User: The target is a helix-turn-helix domain protein from Oscillospiraceae.

Target sequence: MKEVKSNVITGKEFKEIREYKGLSLRDVAKFCDVSPQLIGQIEQGKKYFTENNYQQIIDAMNLATVAKASGELEKHKGIKLTTNK

Starting nanobody, numbered sequentially along the chain: QVQLVESGGGLVQAGGSLRLSCAASESISSFYAMGWFRQAPGPEREFVATILIGSGFTYYRNSVKGRFTISRDNAKNTVYLQMNNMKPEDTAVYYCAATRDKILRPPSFFDYWGQGTQVTVSS

Computed backbone of the complex, before any changes:
């Protein structure tokens, strides 16, 4: 039987997915408050995803993916994620 | 089985407005993301807007930013696309889409799709 994937991916898995998508650490960091340096440290296993940063970093990678596919990634400056109620 | 049903499409004059609705057959809180795509004759289906359901974060294609607004009403299981200052280049079939996957995968990004609604902007 096929196991259900974990809700949380590791830093190593994150790196693999990011690189497969052709995204730099800076590309991801454009969509969150976490520095590219910290994301890189998480990927290397020197730091870990926390409850406070995990979802933000995953959402940032997804938004960077959409921006890249739309040809709009280079036009983004670092912007905060915006919530709608 | 998930069903997404678009409504609100039609004919509009350039500079006018339309609001599209996408009603889901189940609670939209079960999805990670919902969004709108469009397809004009010839070109591939292109991304328009997305909303991350849990966080409420939104992202827009640059050519519609400032003119279009994606929003949601969790109580009605509905996502909206408010389209203002419409241009002939916005003419397309608009599709609502949704996914439960927390990793968006190009080129389609989403797993569930509506039937589409035609939007035509006359000059």
């Amino acid at each position: 039987m096929k196991e259900v994937k974990s809700n949380v991916i590791t830093g190593k898995e994150f790196k693999e997915i990011r690189e497969y998508k052709g995204l730099s650490l800076r590309d991801v960091a454009k969509f969150c408050d976490v520095s590219p340096q910290l994301i890189g440290q998480i990927e290397q296993g020197k730091k870990y995803f926390t409850e406070n940063n995990y979802q933000q970093i995953i959402d940032a990678m997804n938004l960077a993916t959409v921006a890249k596919a739309s040809g709009e990634l280079e036009k983004h400056k670092g912007i905060k994620l915006t919530t709608n109620k | 089985q998930v069903q997404l049903v678009e409504s609100g499409g039609g004919l509009v004059q350039a500079g006018g407005s339309l609001r599209l609705s996408c009603a889901a057959s189940e609670s939209i809180s079960s999805f990670y993301a919902m969004g709108w795509f469009r397809q004009a004759p010839g070109p591939e289906r292109e991304f328009v807007a997305t909303i991350l359901i849990g966080s409420g974060f939104t992202y827009y294609r640059n050519s519609v930013k400032g003119r279009f607004t994606i929003s949601r009403d969790n109580a009605k299981n509905t996502v909206y696309l408010q389209m203002n200052n419409m241009k002939p280049e916005d003419t397309a079939v608009y599709y609502c889409a949704a996914t439960r996957d927390k990793i968006l995968r190009p080129p389609s990004f989403f797993d569930y799709w509506g039937q589409g609604t035609q939007v035509t902007v006359s000059s």

Advisor: All structures and changes in binding here are computed predictions, unconfirmed by measurement.

User: Does the nanobody bind the target better with I103L?

Advisor: No, predicted binding is about the same. In CDR3, Ile103 rests against the target's Ile17. Leucine instead reaches Ile9 and Ile58, and its backbone hydrogen-bonds to Lys21. Elsewhere, the binder gains packing on target Tyr20 and Ser70 but loses packing on Thr65 and backbone bonds to Asn62 and Asn84. These changes may cancel out. The starting design remains the current lead.

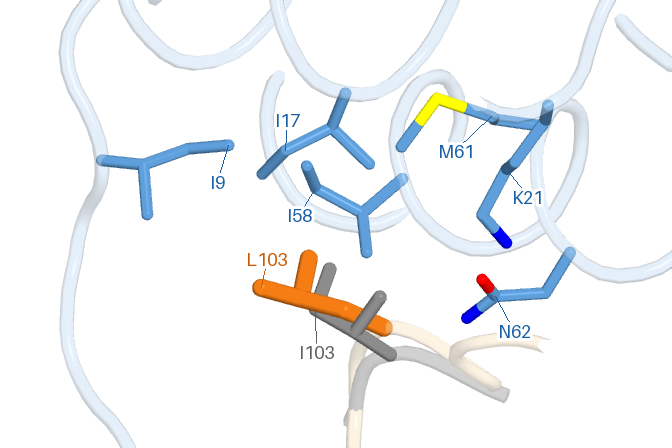
I103L near target Ile9, Ile17, Lys21 and Ile58, with the old side chain gray, the new one orange and target residues blue. Here and below, any dashes link polar atoms that lie close in one sampled model; a bond that most other predictions lack is treated as absent in the text.

User: L52F: keep or toss, binding-wise?

Advisor: Toss; predicted binding worsens. Leu52 in CDR2 lies against the target's Asp59 and Leu63. With phenylalanine, the complex has no reliable model, so new contacts are unknown. A rigid ring may be too bulky here.

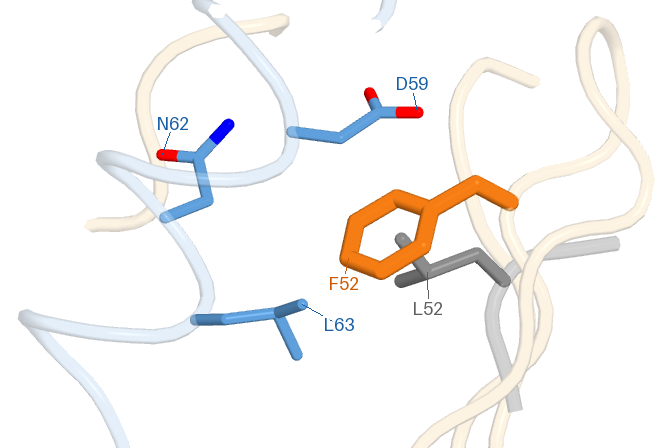
L52F beside target Asp59, Asn62 and Leu63.

User: Is T50S something I'd regret ordering?

Advisor: Probably; predicted binding gets much worse. Thr50 in CDR2 only grazes the target's Leu63, and the serine variant cannot be placed with confidence. So light a contact doesn't explain the drop, though threonine's methyl group might help support the binder's own strand.

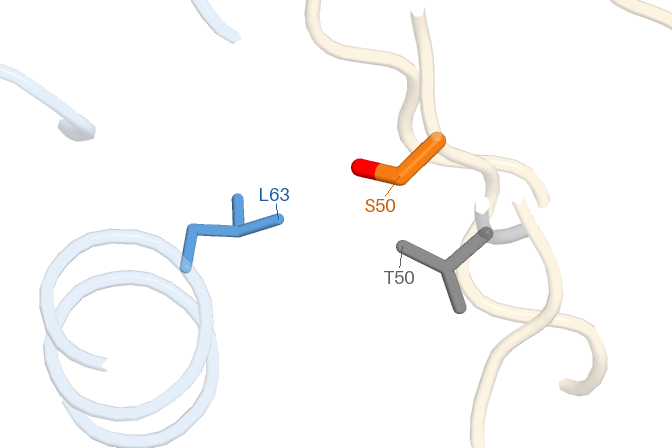
T50S next to target Leu63.

User: What's your verdict on Y32F+F57H: a help, a hindrance, or neither?

Advisor: A large hindrance, as modelled. Tyr32 in CDR1 hydrogen-bonds to and presses against the target's Asp59 and Asn62, while Phe57 in CDR2 sits on target Leu81 and Thr83. The pair removes a hydroxyl and makes a greasy ring polar, leaving no dependable binding arrangement. Either could be responsible.

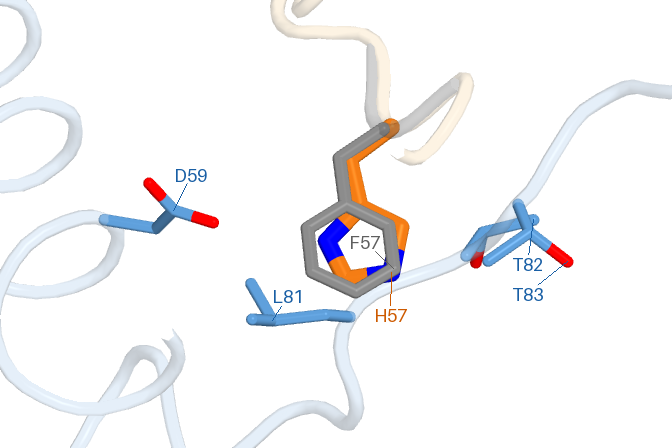
F57H near target Leu81 and Thr83, with the variant laid onto the earlier design's pose.

User: Does Y32H improve binding?

Advisor: No, it is predicted to be far worse, and the binder's placement becomes uncertain. Histidine can form hydrogen bonds, but it is shorter than tyrosine and may not reach the target's Asp59 and Asn62 in the same way.

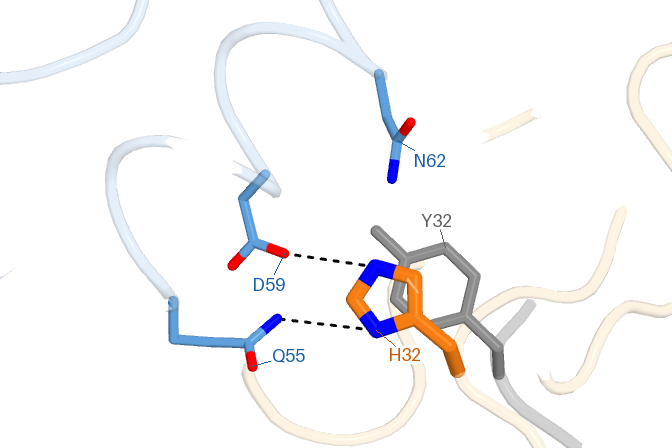
Y32H with target Gln55, Asp59 and Asn62.

User: Keep or toss S55T+Y59V?

Advisor: Toss; computed binding falls sharply, with no trustworthy model of the complex. Both sit in CDR2. Ser55 just brushes the target's Asp59 and Thr83, whereas Tyr59 spreads across target Phe31, Leu63, Val66, Ala67 and His76. Valine is probably too small to cover that largely hydrophobic patch, although the substitutions aren't separated here.

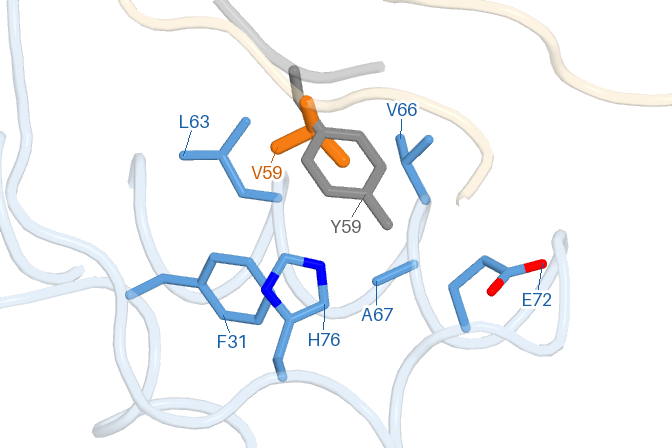
Y59V facing target Phe31, Leu63, Val66, Ala67 and His76.

User: Would I regret ordering F57W?

Advisor: Probably; binding is expected to weaken. Tryptophan keeps an aromatic ring where Phe57 meets the target's Leu81 and Thr83, but yields no convincing pose. Its larger ring system may fit poorly there.

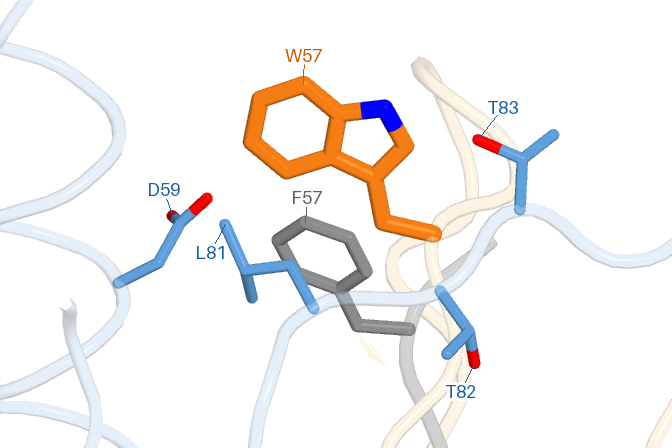
F57W beside target Leu81 and Thr83.

User: Is Y59H a help, a hindrance, or neither?

Advisor: A major hindrance in the prediction, which cannot settle on a complex. Histidine is smaller and more polar than tyrosine, and likely a poor cover for the target's Phe31, Leu63 and Val66.

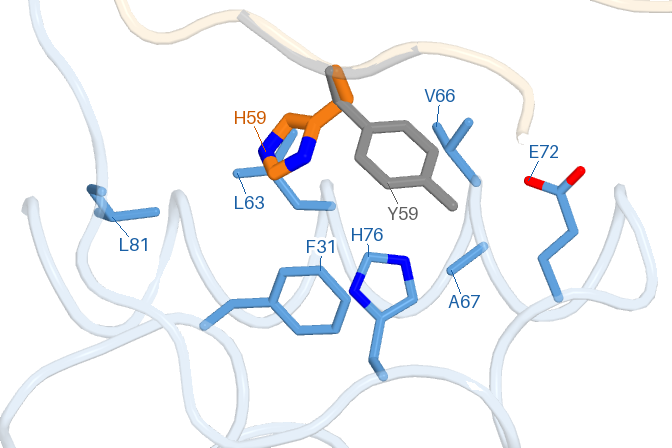
Y59H near target Phe31, Leu63 and Val66, with the variant overlaid on the earlier design's pose.

User: Does the nanobody bind better with I51Y+F109S?

Advisor: No, modelled binding is much worse, and the docking is unclear. Ile51 in CDR2 hardly reaches the target's Asn84, while Phe109 in CDR3 leans on target Thr65, Val66 and Ala69. Serine could leave that helical surface uncovered, or tyrosine could crowd the base of CDR2.

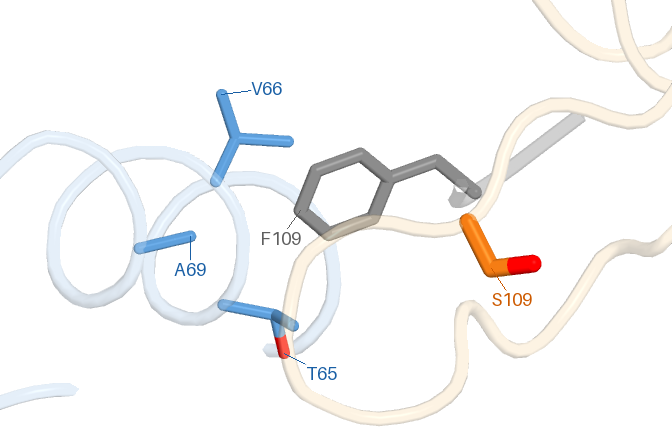
F109S opposite target Thr65, Val66 and Ala69.

User: S55D+P106S: keep or toss?

Advisor: Toss; predicted binding drops steeply, with no credible pose. Aspartate puts a negative charge near the target's Asp59, which may repel it. Serine replaces a proline that stiffens CDR3 and rests on target Thr65. Either or both could account for the loss.

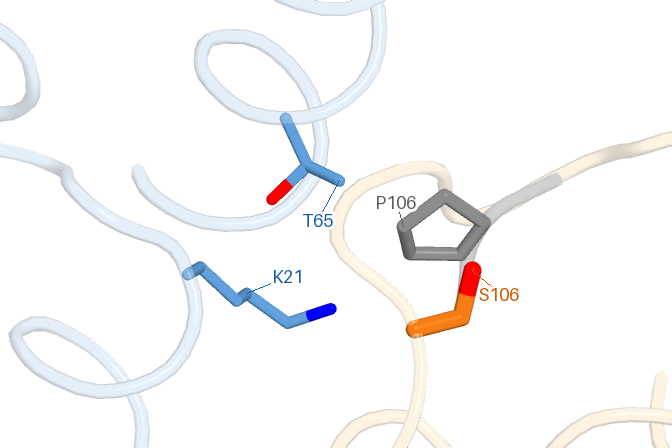
P106S with target Lys21 and Thr65.

User: Is Y59W an order I'd regret?

Advisor: Probably; computed binding gets worse, though less so than with histidine. The variant has no reliable placement against the target. Tryptophan offers plenty of hydrophobic surface, so the patch around target Phe31 and Val66 seems to care about shape too.

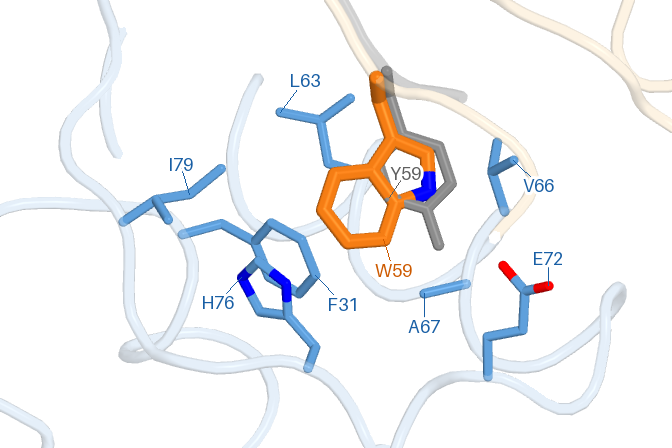
Y59W among target Phe31, Leu63, Val66, Ala67 and His76.

User: What's the verdict on F109L?

Advisor: A big help to predicted binding, and it becomes the current lead. Leucine retains phenylalanine's packing on the target's Val66 and Ala69 but lets go of Thr65. Binder Tyr32 also stops packing on target Asp59. Those lost contacts don't explain the gain; perhaps a smaller, still hydrophobic side chain lets CDR3 settle more comfortably against the helix.

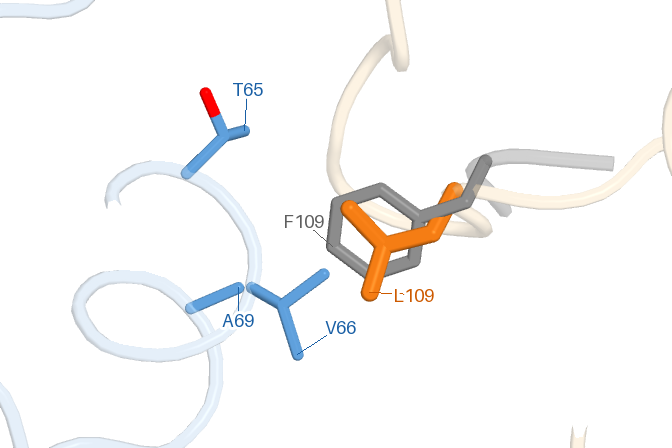
F109L against target Thr65, Val66 and Ala69.

User: Does adding Y59V+L104F to the current lead improve binding?

Advisor: No, the prediction is far worse and gives no firm pose. In the current lead, Tyr59 covers the target's Phe31, Val66, Ala67 and Ile79 and hydrogen-bonds to His76. Leu104 in CDR3 touches target Asn62, and its backbone bonds to that residue and Lys21. Shrinking Tyr59 is a plausible cause, but this round alone cannot assign blame.

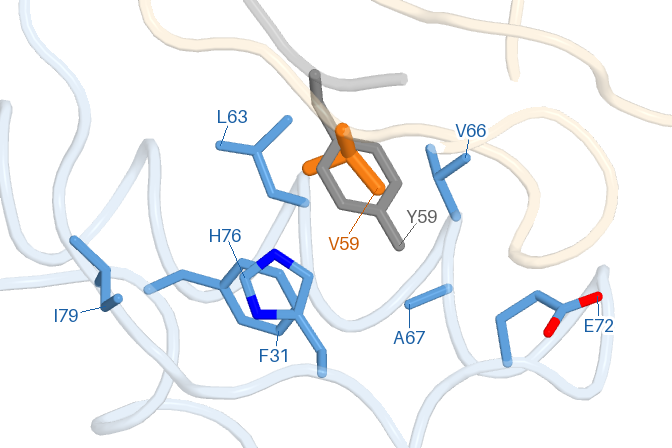
Y59V near target Phe31, Val66, Ala67, His76 and Ile79.

User: And L104F alone, keep or toss?

Advisor: Toss; modelled binding worsens. Phenylalanine preserves leucine's contacts and adds the target's Val66, and binder Tyr32 regains packing on target Asp59. However, binder Leu109 loses target Ala69, so the ring may be displacing its neighbour. The drop is smaller than in the previous round, suggesting that Y59V added harm of its own.

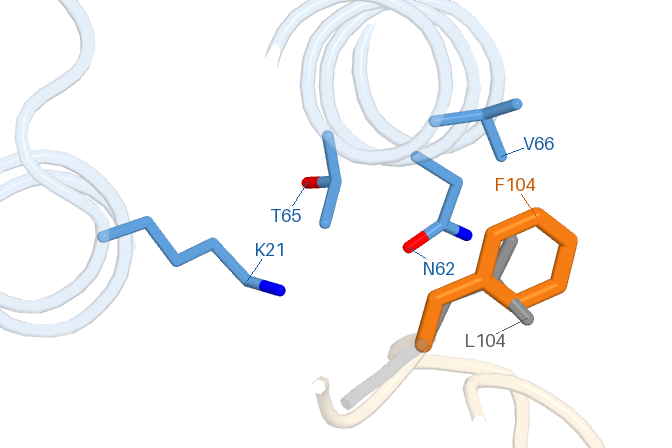
L104F beside target Lys21, Asn62 and Val66.

User: Would I regret T58S+Y59Q?

Advisor: Probably; predicted binding declines. Thr58 pairs backbone to backbone with the target's Thr82, while serine makes no lasting contact. Gln59 bonds to the backbone of target Leu63 and touches Leu63 and Val66, but gives up Phe31, Ala67, His76 and Ile79. Binder Tyr32 and Phe57 gain some packing, while Gly56 and Ile70 lose backbone bonds to target Asn84. Poorer hydrophobic coverage and a looser hold on the target's tail could both contribute.

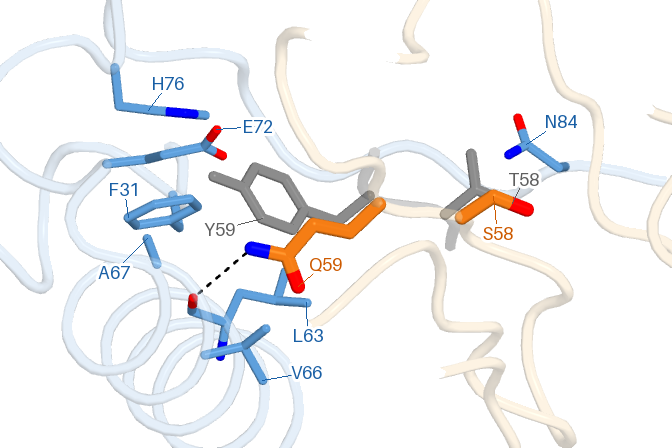
T58S+Y59Q with target Phe31, Leu63, Val66, His76 and Asn84.

User: F57R+I103L: help, hindrance, or neither?

Advisor: A help, by prediction, and the pair joins F109L in the current lead. Arg57 trades phenylalanine's packing on the target's Leu81 and Thr83 for a hydrogen bond to the backbone of target Phe31, which suits a long hydrogen-bond donor. Leu103 keeps target Ile17, adds Ile9 and Ile58, and bonds through its backbone to Lys21. Binder Pro106 gains target Tyr20 and Lys21, while backbone bonds to target Thr82 and Asn84 disappear.

The binder seems to exchange its hold on the tail for a better fit on the folded domain. I103L alone made little difference, but that was before F109L, so neither substitution can take sole credit.

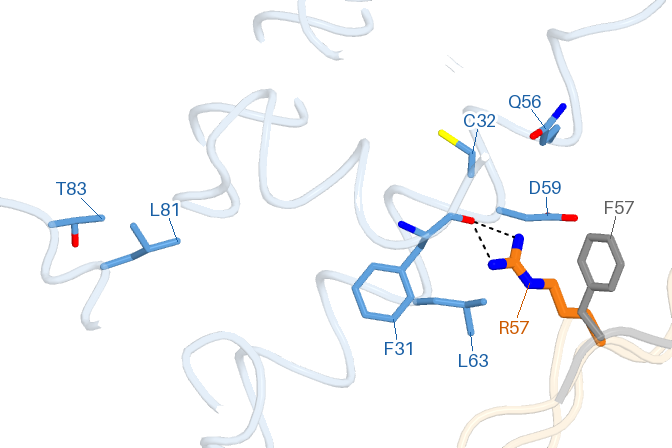
F57R near target Phe31, Leu81 and Thr83.

User: Is binding better with R57S+L103G?

Advisor: No, it is expected to be much worse, and no dependable complex emerges. Serine is probably too short to reach the backbone of target Phe31. Glycine has no side chain to set among target Ile9, Ile17 and Ile58, and may loosen CDR3. Their separate effects are unknown.

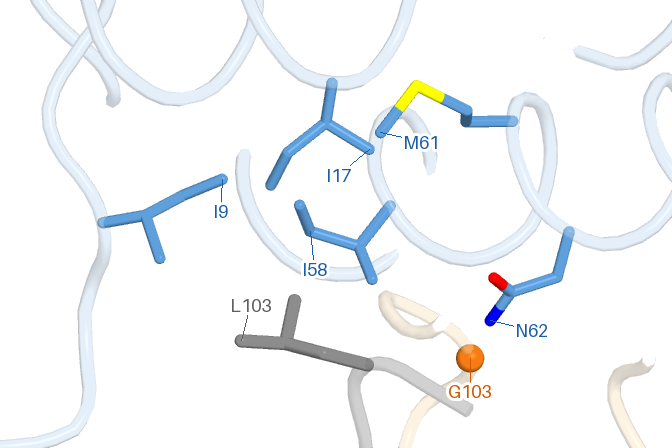
L103G facing target Ile9, Ile17 and Ile58.

User: Keep or toss K102P?

Advisor: Either; predicted binding is essentially unchanged, so the current lead keeps lysine. This CDR3 position hydrogen-bonds to the target's Asn62 through its backbone, and proline preserves the bond. The lysine side chain apparently contributes little.

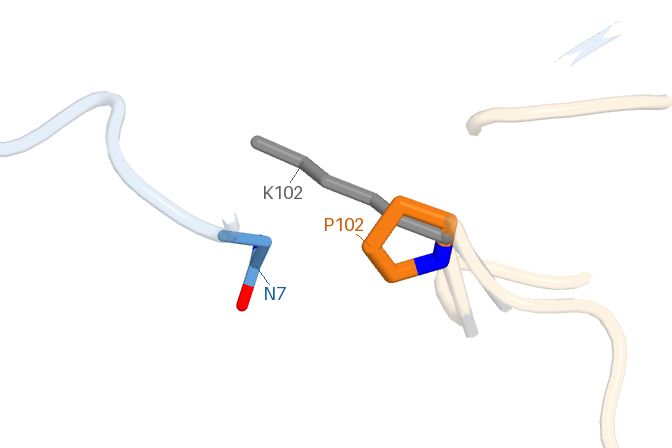
K102P with target Asn7.

User: Which design comes out best overall?

Advisor: The one carrying F57R+I103L+F109L, predicted to bind far better than the start, with a confidently modelled interface.

Its sequence is: QVQLVESGGGLVQAGGSLRLSCAASESISSFYAMGWFRQAPGPEREFVATILIGSGRTYYRNSVKGRFTISRDNAKNTVYLQMNNMKPEDTAVYYCAATRDKLLRPPSLFDYWGQGTQVTVSS

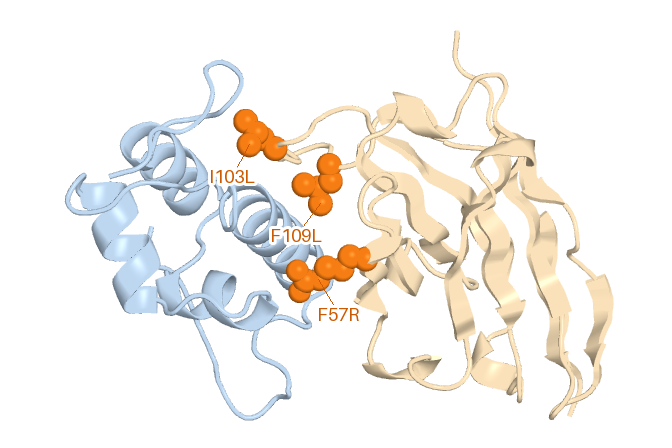
The whole final complex, with the target pale blue, the binder pale orange and side chains that differ from the start as orange spheres.

User: What does this target want from a binder?

Advisor: The predictions favor a binder built around the target helix that runs through Asp59, Asn62, Leu63 and Val66. Binder Tyr32 supplies a long ring with a hydroxyl for target Asp59 and Asn62, and Leu52 fits compactly on target Asp59 and Leu63. Tyr59 covers target Phe31, Val66 and Ala67, and every design replacing it fares worse. In the framework, Phe47 rests on target Val66 and Ser70, while binder Arg61 forms a salt bridge with target Glu72 and binder Asn62 also contacts it.

In CDR3, the predictions favor medium-sized aliphatic side chains: Leu103 among the target's Ile9, Ile17 and Ile58, and Leu104 on target Asn62, with Pro106 against target Tyr20 and Lys21. Leucine at 109 gives the largest gain, although it is not a clear contact in the final model. Arg57, reaching the target's backbone, is favored together with Leu103. Position 102 works through its backbone and accepts lysine or proline.

They argue against larger rings at binder positions 52, 57, 59 and 104, against histidine at 32 or 59, and against trimming Thr50 to serine. Very small residues at 57, 103, 106 and 109 also look risky, though those appear only in paired substitutions.